Interviewer: The target is the SIS domain-containing protein from Candidatus Coproplasma, with this sequence: MENKSKAESYIGFCLRARKITLGTGAVDCLKRGVCLIIVCSTGSQNCFSLAQKFARRHSCPLMVCHCGLGRAVNKPGCKIAAVTDFQLAKAIVGAADENFELYAGGIN

The starting minibinder is: SEEEALELGREAVRAIREGKLSSELAIKLIEAFASEPMSESYSELLDELIDAAAESKGASKSEGIAFILELMDKWFDSQ

Folding the sequences together gives this model.
Amino acid sequence: MENKSKAESYIGFCLRARKITLGTGAVDCLKRGVCLIIVCSTGSQNCFSLAQKFARRHSCPLMVCHCGLGRAVNKPGCKIAAVTDFQLAKAIVGAADENFELYAGGIN
Amino acid sequence: SEEEALELGREAVRAIREGKLSSELAIKLIEAFASEPMSESYSELLDELIDAAAESKGASKSEGIAFILELMDKWFDSQ
């Protein structure tokens, strides 16, 4: 009944395929294989700074979720997630929309 | 229902391994996985689907994931 965006459906695929890590602590522990960082727009400035640090560390894109990341990943309060599969990350980036915005250093 | 979605998934695994996955079955499967909440049964079945897709193409798990993503993209185009 509810219409999910393309990006939300791909994030659901990440959950089912176990290709997404949720939460700042867990994401901070990842050593390799991080292909996309997603941060919730409701996160604090510190949370956003951590997401940028993670994206730089792994040389991967950063995406901002404006529709409540916790809802999208079915984990209330989740503000940061890391996608750990290249094909899934690429699909999510390619499905960017008004609710899942690619952060490229200049906001539009 | 969950039971119906799991049966569709098992049928899809078999069809992929035989190279006979129909567009109708693919769409039904994607609808079931797109609409269902996270469960361990679906995760295990998705692992099997990815493995079957990779095996049918003689390719890596990454290519199996890409195949499933291609099916999802076709489903979105059909909306």
């Amino acid at each position: 009944m509810e219409n999910k965006s393309k990006a939300e459906s791909y994030i659901g695929f990440c959950l089912r395929a176990r290709k997404i890590t949720l939460g700042t602590g867990a994401v901070d522990c990842l050593k390799r294989g991080v292909c996309l960082i997603i941060v919730c727009s409701t996160g604090s400035q510190n949370c956003f700074s951590l997401a940028q640090k993670f994206a730089r560390r792994h040389s991967c894109p950063l995406m901002v979720c404006h529709c409540g990341l916790g809802r999208a990943v079915n984990k209330p309060g989740c503000k940061i997630a890391a996608v750990t599969d290249f094909q899934l990350a690429k699909a999510i980036v390619g499905a960017a929309d008004e609710n899942f915005e690619l952060y490229a250093g200049g906001i539009n | 229902s969950e039971e119906e979605a799991l049966e569709l998934g098992r049928e899809a695994v078999r069809a992929i391994r035989e190279g006979k996955l129909s567009s109708e079955l693919a769409i039904k499967l994607i609808e079931a996985f797109a609409s269902e909440p996270m469960s361990e049964s679906y995760s295990e079945l998705l692992d099997e689907l990815i493995d079957a897709a990779a095996e049918s193409k003689g390719a890596s798990k990454s290519e199996g994931i890409a195949f499933i993503l291609e099916l999802m993209d076709k489903w979105f185009d059909s909306q």

Designer: Every structure and binding outcome here is a computed prediction, not a measurement.

Interviewer: The first step changes binder isoleucine 68 to lysine. Does it retain, exceed or fall short of the starting design's binding?

Designer: It falls far short in the prediction. Ile68, on helix 4, rests against target Phe13, and with lysine no reliable bound arrangement emerges. Burying a charge beside that ring is probably costly, and isoleucine stays.

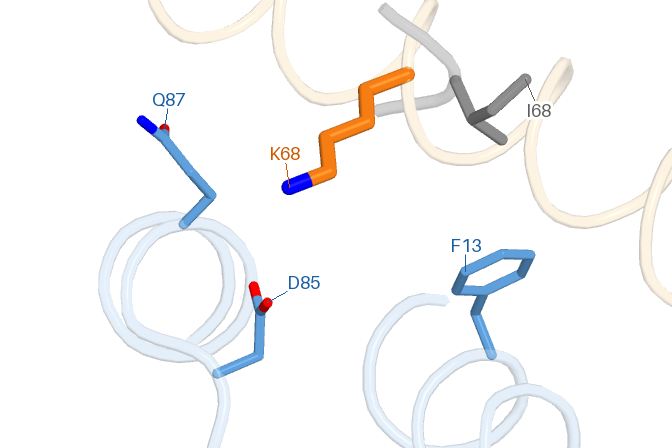
Isoleucine 68 (gray) to lysine (orange), with target Phe13, Asp85 and Gln87 in blue. Throughout, dashed lines are the polar contacts of just the one model drawn; the description keeps to bonds found in a majority of the models.

Interviewer: Should I expect isoleucine 50 to glutamate to leave binding intact?

Designer: No, expect it to get far worse. Ile50, on helix 3, only grazes target Phe13 and Ala17, yet glutamate leaves the binder's placement uncertain. Even the rim of this nonpolar patch may reject a charge, or the binder's own packing may suffer.

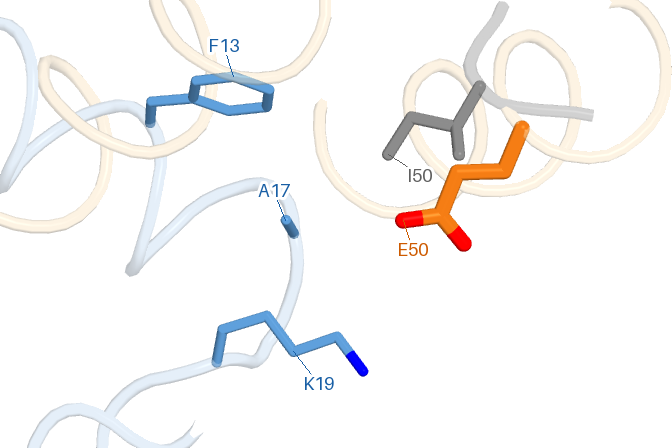
Isoleucine 50 to glutamate, overlaid on the earlier pose, with target Phe13, Ala17 and Lys19.

Interviewer: Could glutamate 44 to proline cost the binder some grip?

Designer: No, the predicted grip stays about as before. Neither residue makes lasting contact with the target from this spot on helix 3. Proline often disrupts helices but seems tolerated here. Edits that only tie are not carried forward.

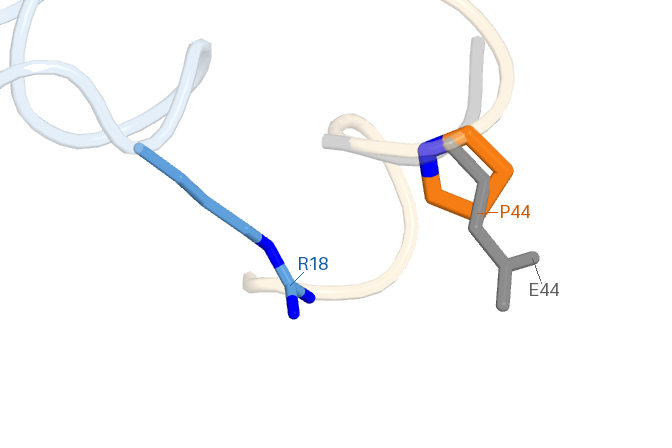
Glutamate 44 to proline, with target Arg18.

Interviewer: Does aspartate 73 to glutamate weaken or strengthen binding?

Designer: Neither; modelled binding is steady. Asp73, on helix 4, forms a salt bridge with target Lys6, while the longer glutamate only brushes Lys6 and Tyr10. That suggests the bridge contributes little.

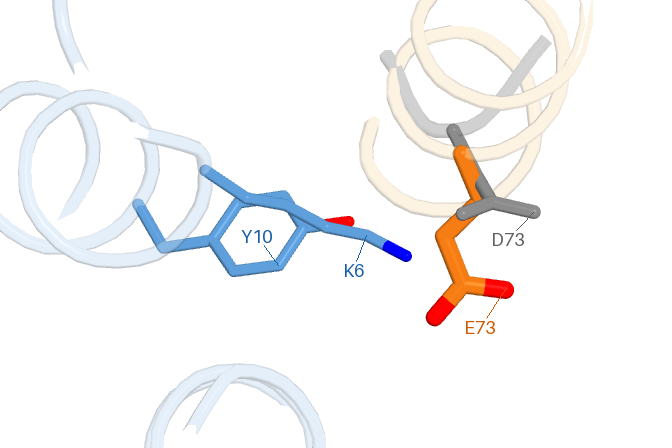
Aspartate 73 to glutamate, with target Lys6 and Tyr10.

Interviewer: Is leucine 69 to tyrosine something I'd regret ordering?

Designer: Probably; predicted binding is far worse. Leu69 reaches from helix 4 into a pocket lined by target Tyr10, Phe13, Gln87, Leu88 and Ala91. The variant has no dependable fit, likely because a rigid ring with a hydroxyl is too large for that space.

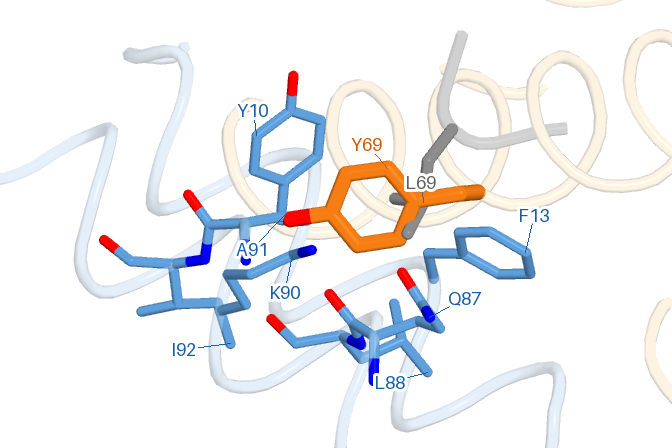
Leucine 69 to tyrosine, overlaid on the earlier pose, with target residues including Tyr10, Phe13, Gln87, Leu88 and Ala91.

Interviewer: How does glutamate 36 to leucine compare with the best design so far?

Designer: It retains about the same computed binding. In this binder loop, glutamate skims target Arg16 and leucine skims target Lys4. The added hydrophobic surface apparently finds little to cover.

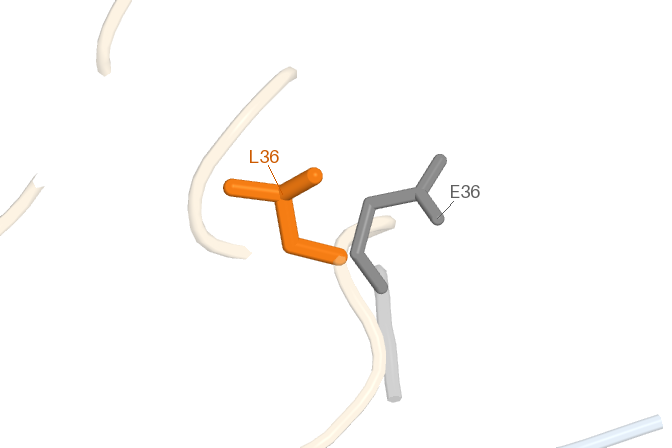
Glutamate 36 to leucine, with the old binder overlaid on the new pose and no target residue near enough to draw.

Interviewer: Would isoleucine 65 to leucine leave binding intact, or change it?

Designer: Change it for the worse, by the prediction. Ile65, on helix 4, lies against target Phe13, Asp85 and Leu88, and with leucine the docking becomes uncertain. The two side chains share size and greasiness, so where they branch probably matters.

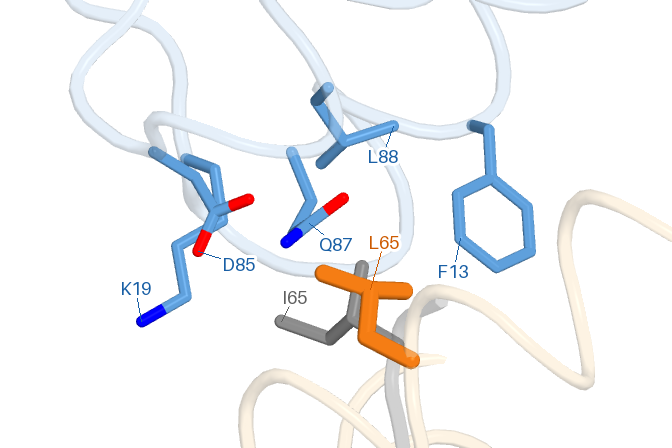
Isoleucine 65 to leucine, with target Phe13, Lys19, Asp85, Gln87 and Leu88.

Interviewer: Could glutamate 36 to aspartate loosen the grip?

Designer: No, the modelled grip is much the same. The shorter loop residue loses its faint contact with target Arg16. Binder Pro37 gains a backbone hydrogen bond to that arginine as binder Phe33 loses one, a trade that may even out.

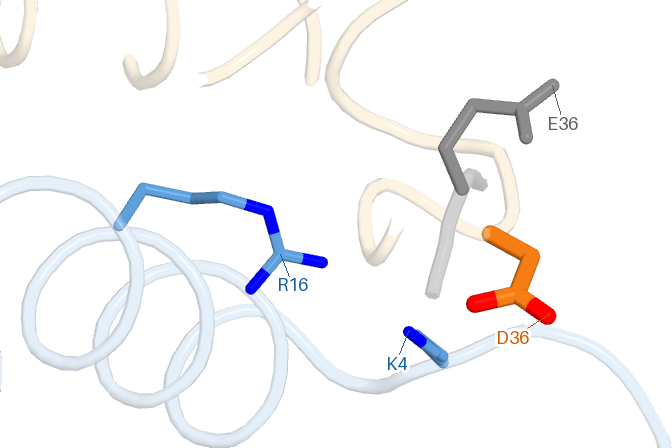
Glutamate 36 to aspartate, with target Lys4 and Arg16.

Interviewer: Does phenylalanine 76 to glutamine strengthen or weaken binding?

Designer: It weakens predicted binding. Phe76, near the end of helix 4, covers target Ser5, Lys6 and Ser9, and glutamine gives no convincing complex. Although those target residues are polar, they seem to suit a broad ring better than a flexible amide.

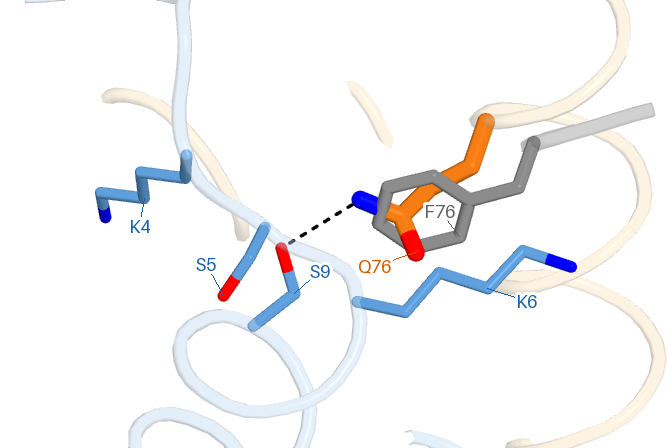
Phenylalanine 76 to glutamine, with target Lys4, Ser5, Lys6 and Ser9.

Interviewer: Would I regret ordering serine 62 to glutamate?

Designer: Probably; binding is expected to get worse. Ser62, on helix 4, only just reaches target Gln87, and the glutamate variant cannot be placed reliably. So light a contact doesn't explain the loss.

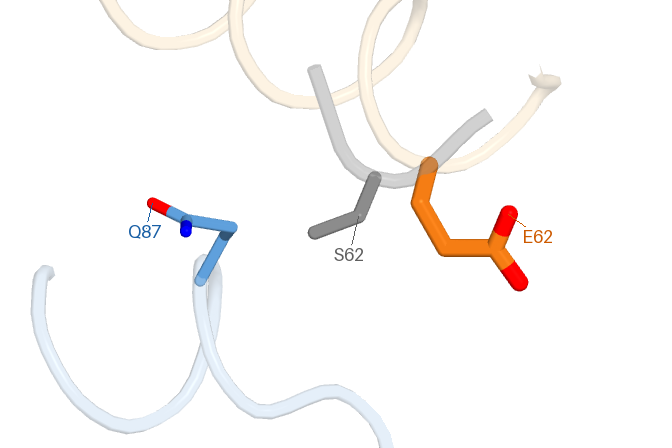
Serine 62 to glutamate, with target Gln87.

Interviewer: Does methionine 38 to alanine match, exceed or fall short of the best design so far?

Designer: It roughly matches it in the prediction. Met38, in the binder's loop, leans on target Leu15 and Arg16, whereas alanine hardly reaches Arg16. The methionine's packing therefore looks dispensable.

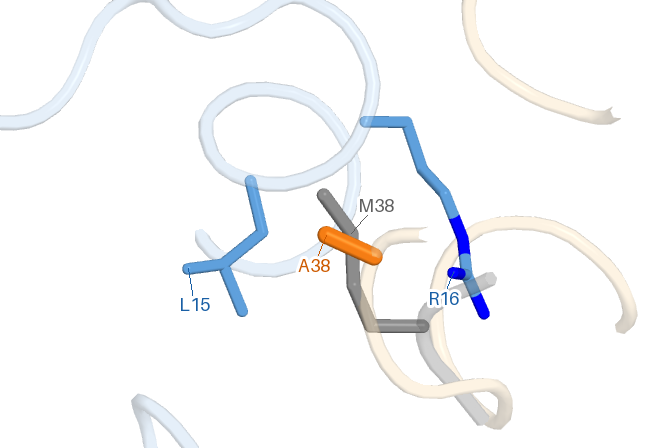
Methionine 38 to alanine, with target Leu15 and Arg16.

Interviewer: Should I expect alanine 34 to tyrosine to change binding?

Designer: Expect it to stay intact. Ala34, on helix 2, has a glancing contact with target Lys4, and tyrosine merely brushes Lys4 and Ser9. In this design the ring seems to find room without finding useful packing.

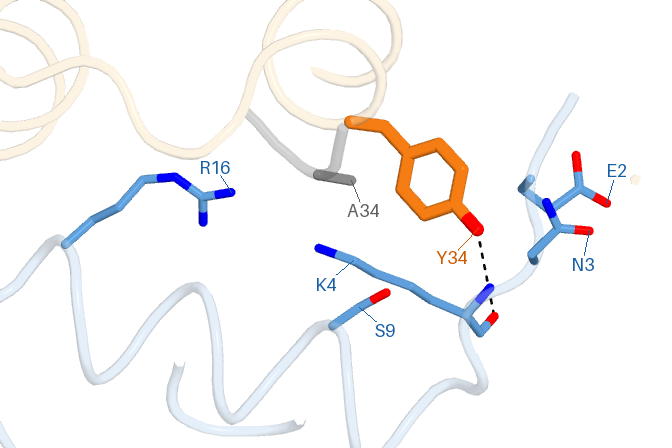
Alanine 34 to tyrosine, with target Glu2, Asn3, Lys4, Ser9 and Arg16.

Interviewer: Could phenylalanine 33 to valine cost some grip?

Designer: No, the computed grip holds. This helix 2 position hydrogen-bonds to target Arg16 through its backbone, which plausibly explains why the ring can go. Valine keeps the bond and also rests against Arg16, without a clear benefit.

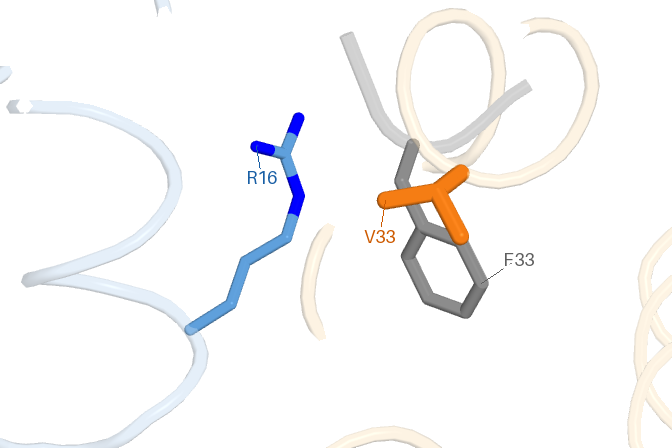
Phenylalanine 33 to valine, with target Arg16.

Interviewer: Does phenylalanine 76 to leucine weaken or strengthen binding?

Designer: It weakens modelled binding. The ring's seat on target Ser5, Lys6 and Ser9 gives way to an uncertain arrangement. Since leucine falls short as glutamine does, hydrophobicity alone seems insufficient, and the ring's size or flatness probably counts.

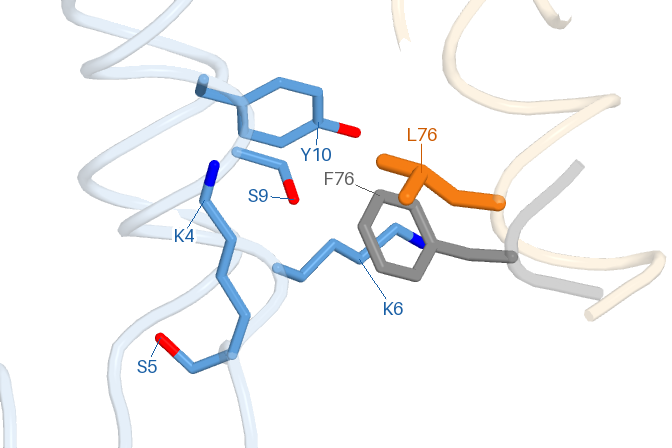
Phenylalanine 76 to leucine, with target Lys4, Ser5, Lys6, Ser9 and Tyr10.

Interviewer: Is methionine 38 to glutamate an edit I'd regret?

Designer: No, it improves predicted binding and gives the best design so far. Glu38 gives up methionine's packing against target Leu15 and Arg16, and only grazes Arg16. The gains appear on helix 2, where binder Ile30, Phe33 and Ala34 now settle against target Phe13, Arg16 and Gly12, respectively. Alanine brings no such improvement, so removing methionine is unlikely to be the whole reason. A negative charge near the arginine may favor a closer seating. Glu38 is carried forward.

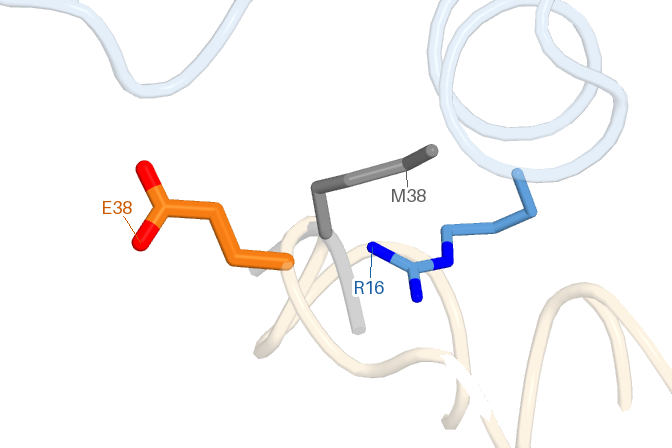
Methionine 38 to glutamate, with the old binder overlaid on the new pose, beside target Arg16.

Interviewer: Does adding phenylalanine 76 to glutamate retain, exceed or fall short of that design's binding?

Designer: It falls far short in the prediction. Without the ring over target Ser5, Lys6 and Ser9, there is again no trustworthy fit. Any attraction between glutamate and the target's lysine apparently cannot replace the packing, and Phe76 stays.

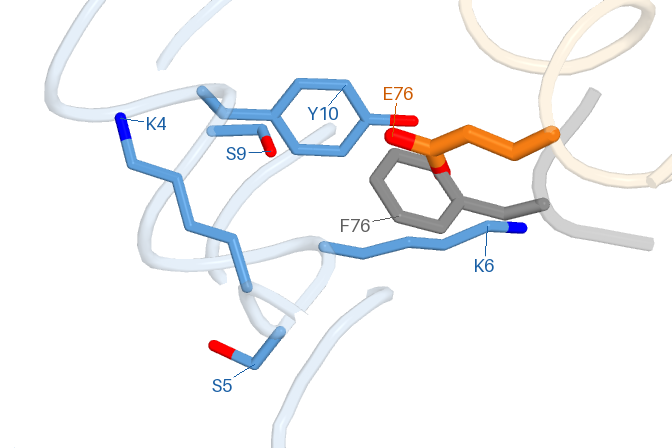
Phenylalanine 76 to glutamate, with target Lys4, Ser5, Lys6, Ser9 and Tyr10.

Interviewer: Should I expect serine 43 to histidine to leave binding intact, or change it?

Designer: Expect a large change for the better. In the Glu38 design, Ser43 on helix 3 only skims target Arg16 and Arg18. Histidine hydrogen-bonds to the backbone of Arg16 and lies against Arg18. Binder Glu38 also gains a salt bridge with target Arg16, while binder Pro37 loses its backbone hydrogen bond to it. Histidine's longer reach and flat polar ring probably let it bond and pack at once. The best design so far now carries Glu38 and His43.

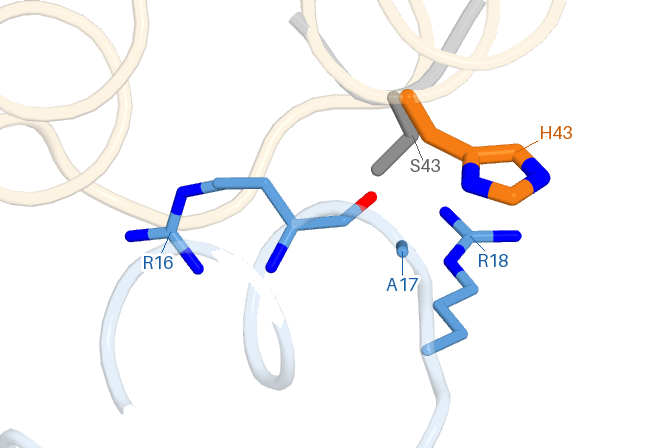
Serine 43 to histidine, with target Arg16, Ala17 and Arg18.

Interviewer: Could alanine 34 to phenylalanine cost that design some grip?

Designer: Yes, the predicted grip loosens sharply. Ala34 now sits against target Gly12 and makes a backbone hydrogen bond to target Asn74. Phenylalanine contacts target Gly12, Phe13 and Arg16, but loses that bond. Binder Ile30 and Phe33 lose their packing against target Phe13 and Arg16, and binder Glu38 still touches Arg16 but without the salt bridge. The ring likely wedges helix 2 away. Tyrosine may be tolerated in the starting design because this position is less closely seated there. Alanine stays.

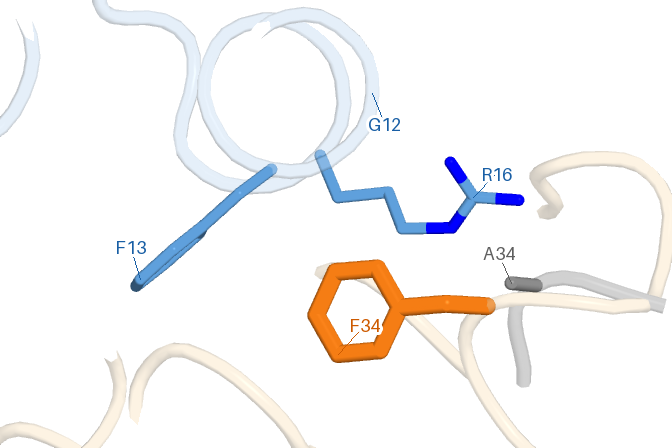
Alanine 34 to phenylalanine, with the old binder overlaid on the new pose, beside target Gly12, Phe13 and Arg16.

Interviewer: Does isoleucine 65 to valine weaken or strengthen binding?

Designer: It greatly weakens computed binding. Ile65 nestles against target Phe13 and Leu88, and valine leaves the complex poorly defined. Valine keeps the branching but is a carbon shorter. Together with the leucine result, that suggests this site needs both isoleucine's reach and its shape.

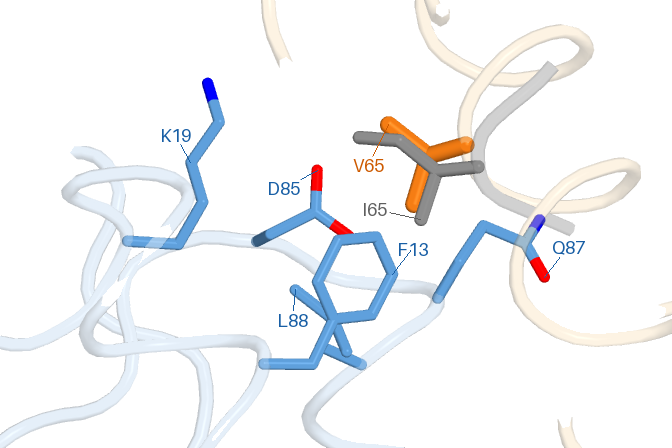
Isoleucine 65 to valine, with target Phe13, Lys19, Asp85, Gln87 and Leu88.

Interviewer: Which design is best overall?

Designer: The one combining methionine 38 to glutamate with serine 43 to histidine. It has a confidently modelled interface and is predicted to bind far better than the start: SEEEALELGREAVRAIREGKLSSELAIKLIEAFASEPESESYHELLDELIDAAAESKGASKSEGIAFILELMDKWFDSQ

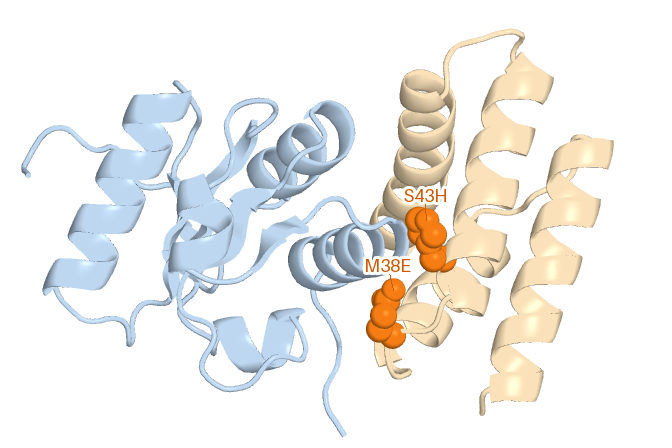
The final complex, with the target pale blue, the binder pale orange, and binder Glu38 and His43 as orange spheres.

Interviewer: What does this target want from a binder?

Designer: The predictions favor a closely fitted nonpolar surface around target Phe13, extending to Tyr10 and Leu88. On the binder, that means isoleucine at 50, 65 and 68 and leucine at 69. Binder Ile30, Leu46 and Met72 join that surface, though no edit tests them. Binder position 76 favors phenylalanine's ring over target Ser5, Lys6 and Ser9.

The predicted gains come beside target Arg16 and Arg18, from an acidic side chain at binder position 38 and, with that in place, a histidine at 43 that both bonds and packs. In the final model, binder Glu38 forms salt bridges with both arginines, and binder Glu40 pairs with Arg18.

Binder positions 33, 36, 44 and 73 tolerate the edits tried, without benefit. The predictions argue against glutamate at 50 or 62, lysine at 68, a bulky ring at 69 and losing the ring at 76. They favor keeping position 34 small once helix 2 sits close, and avoiding even conservative swaps at 65.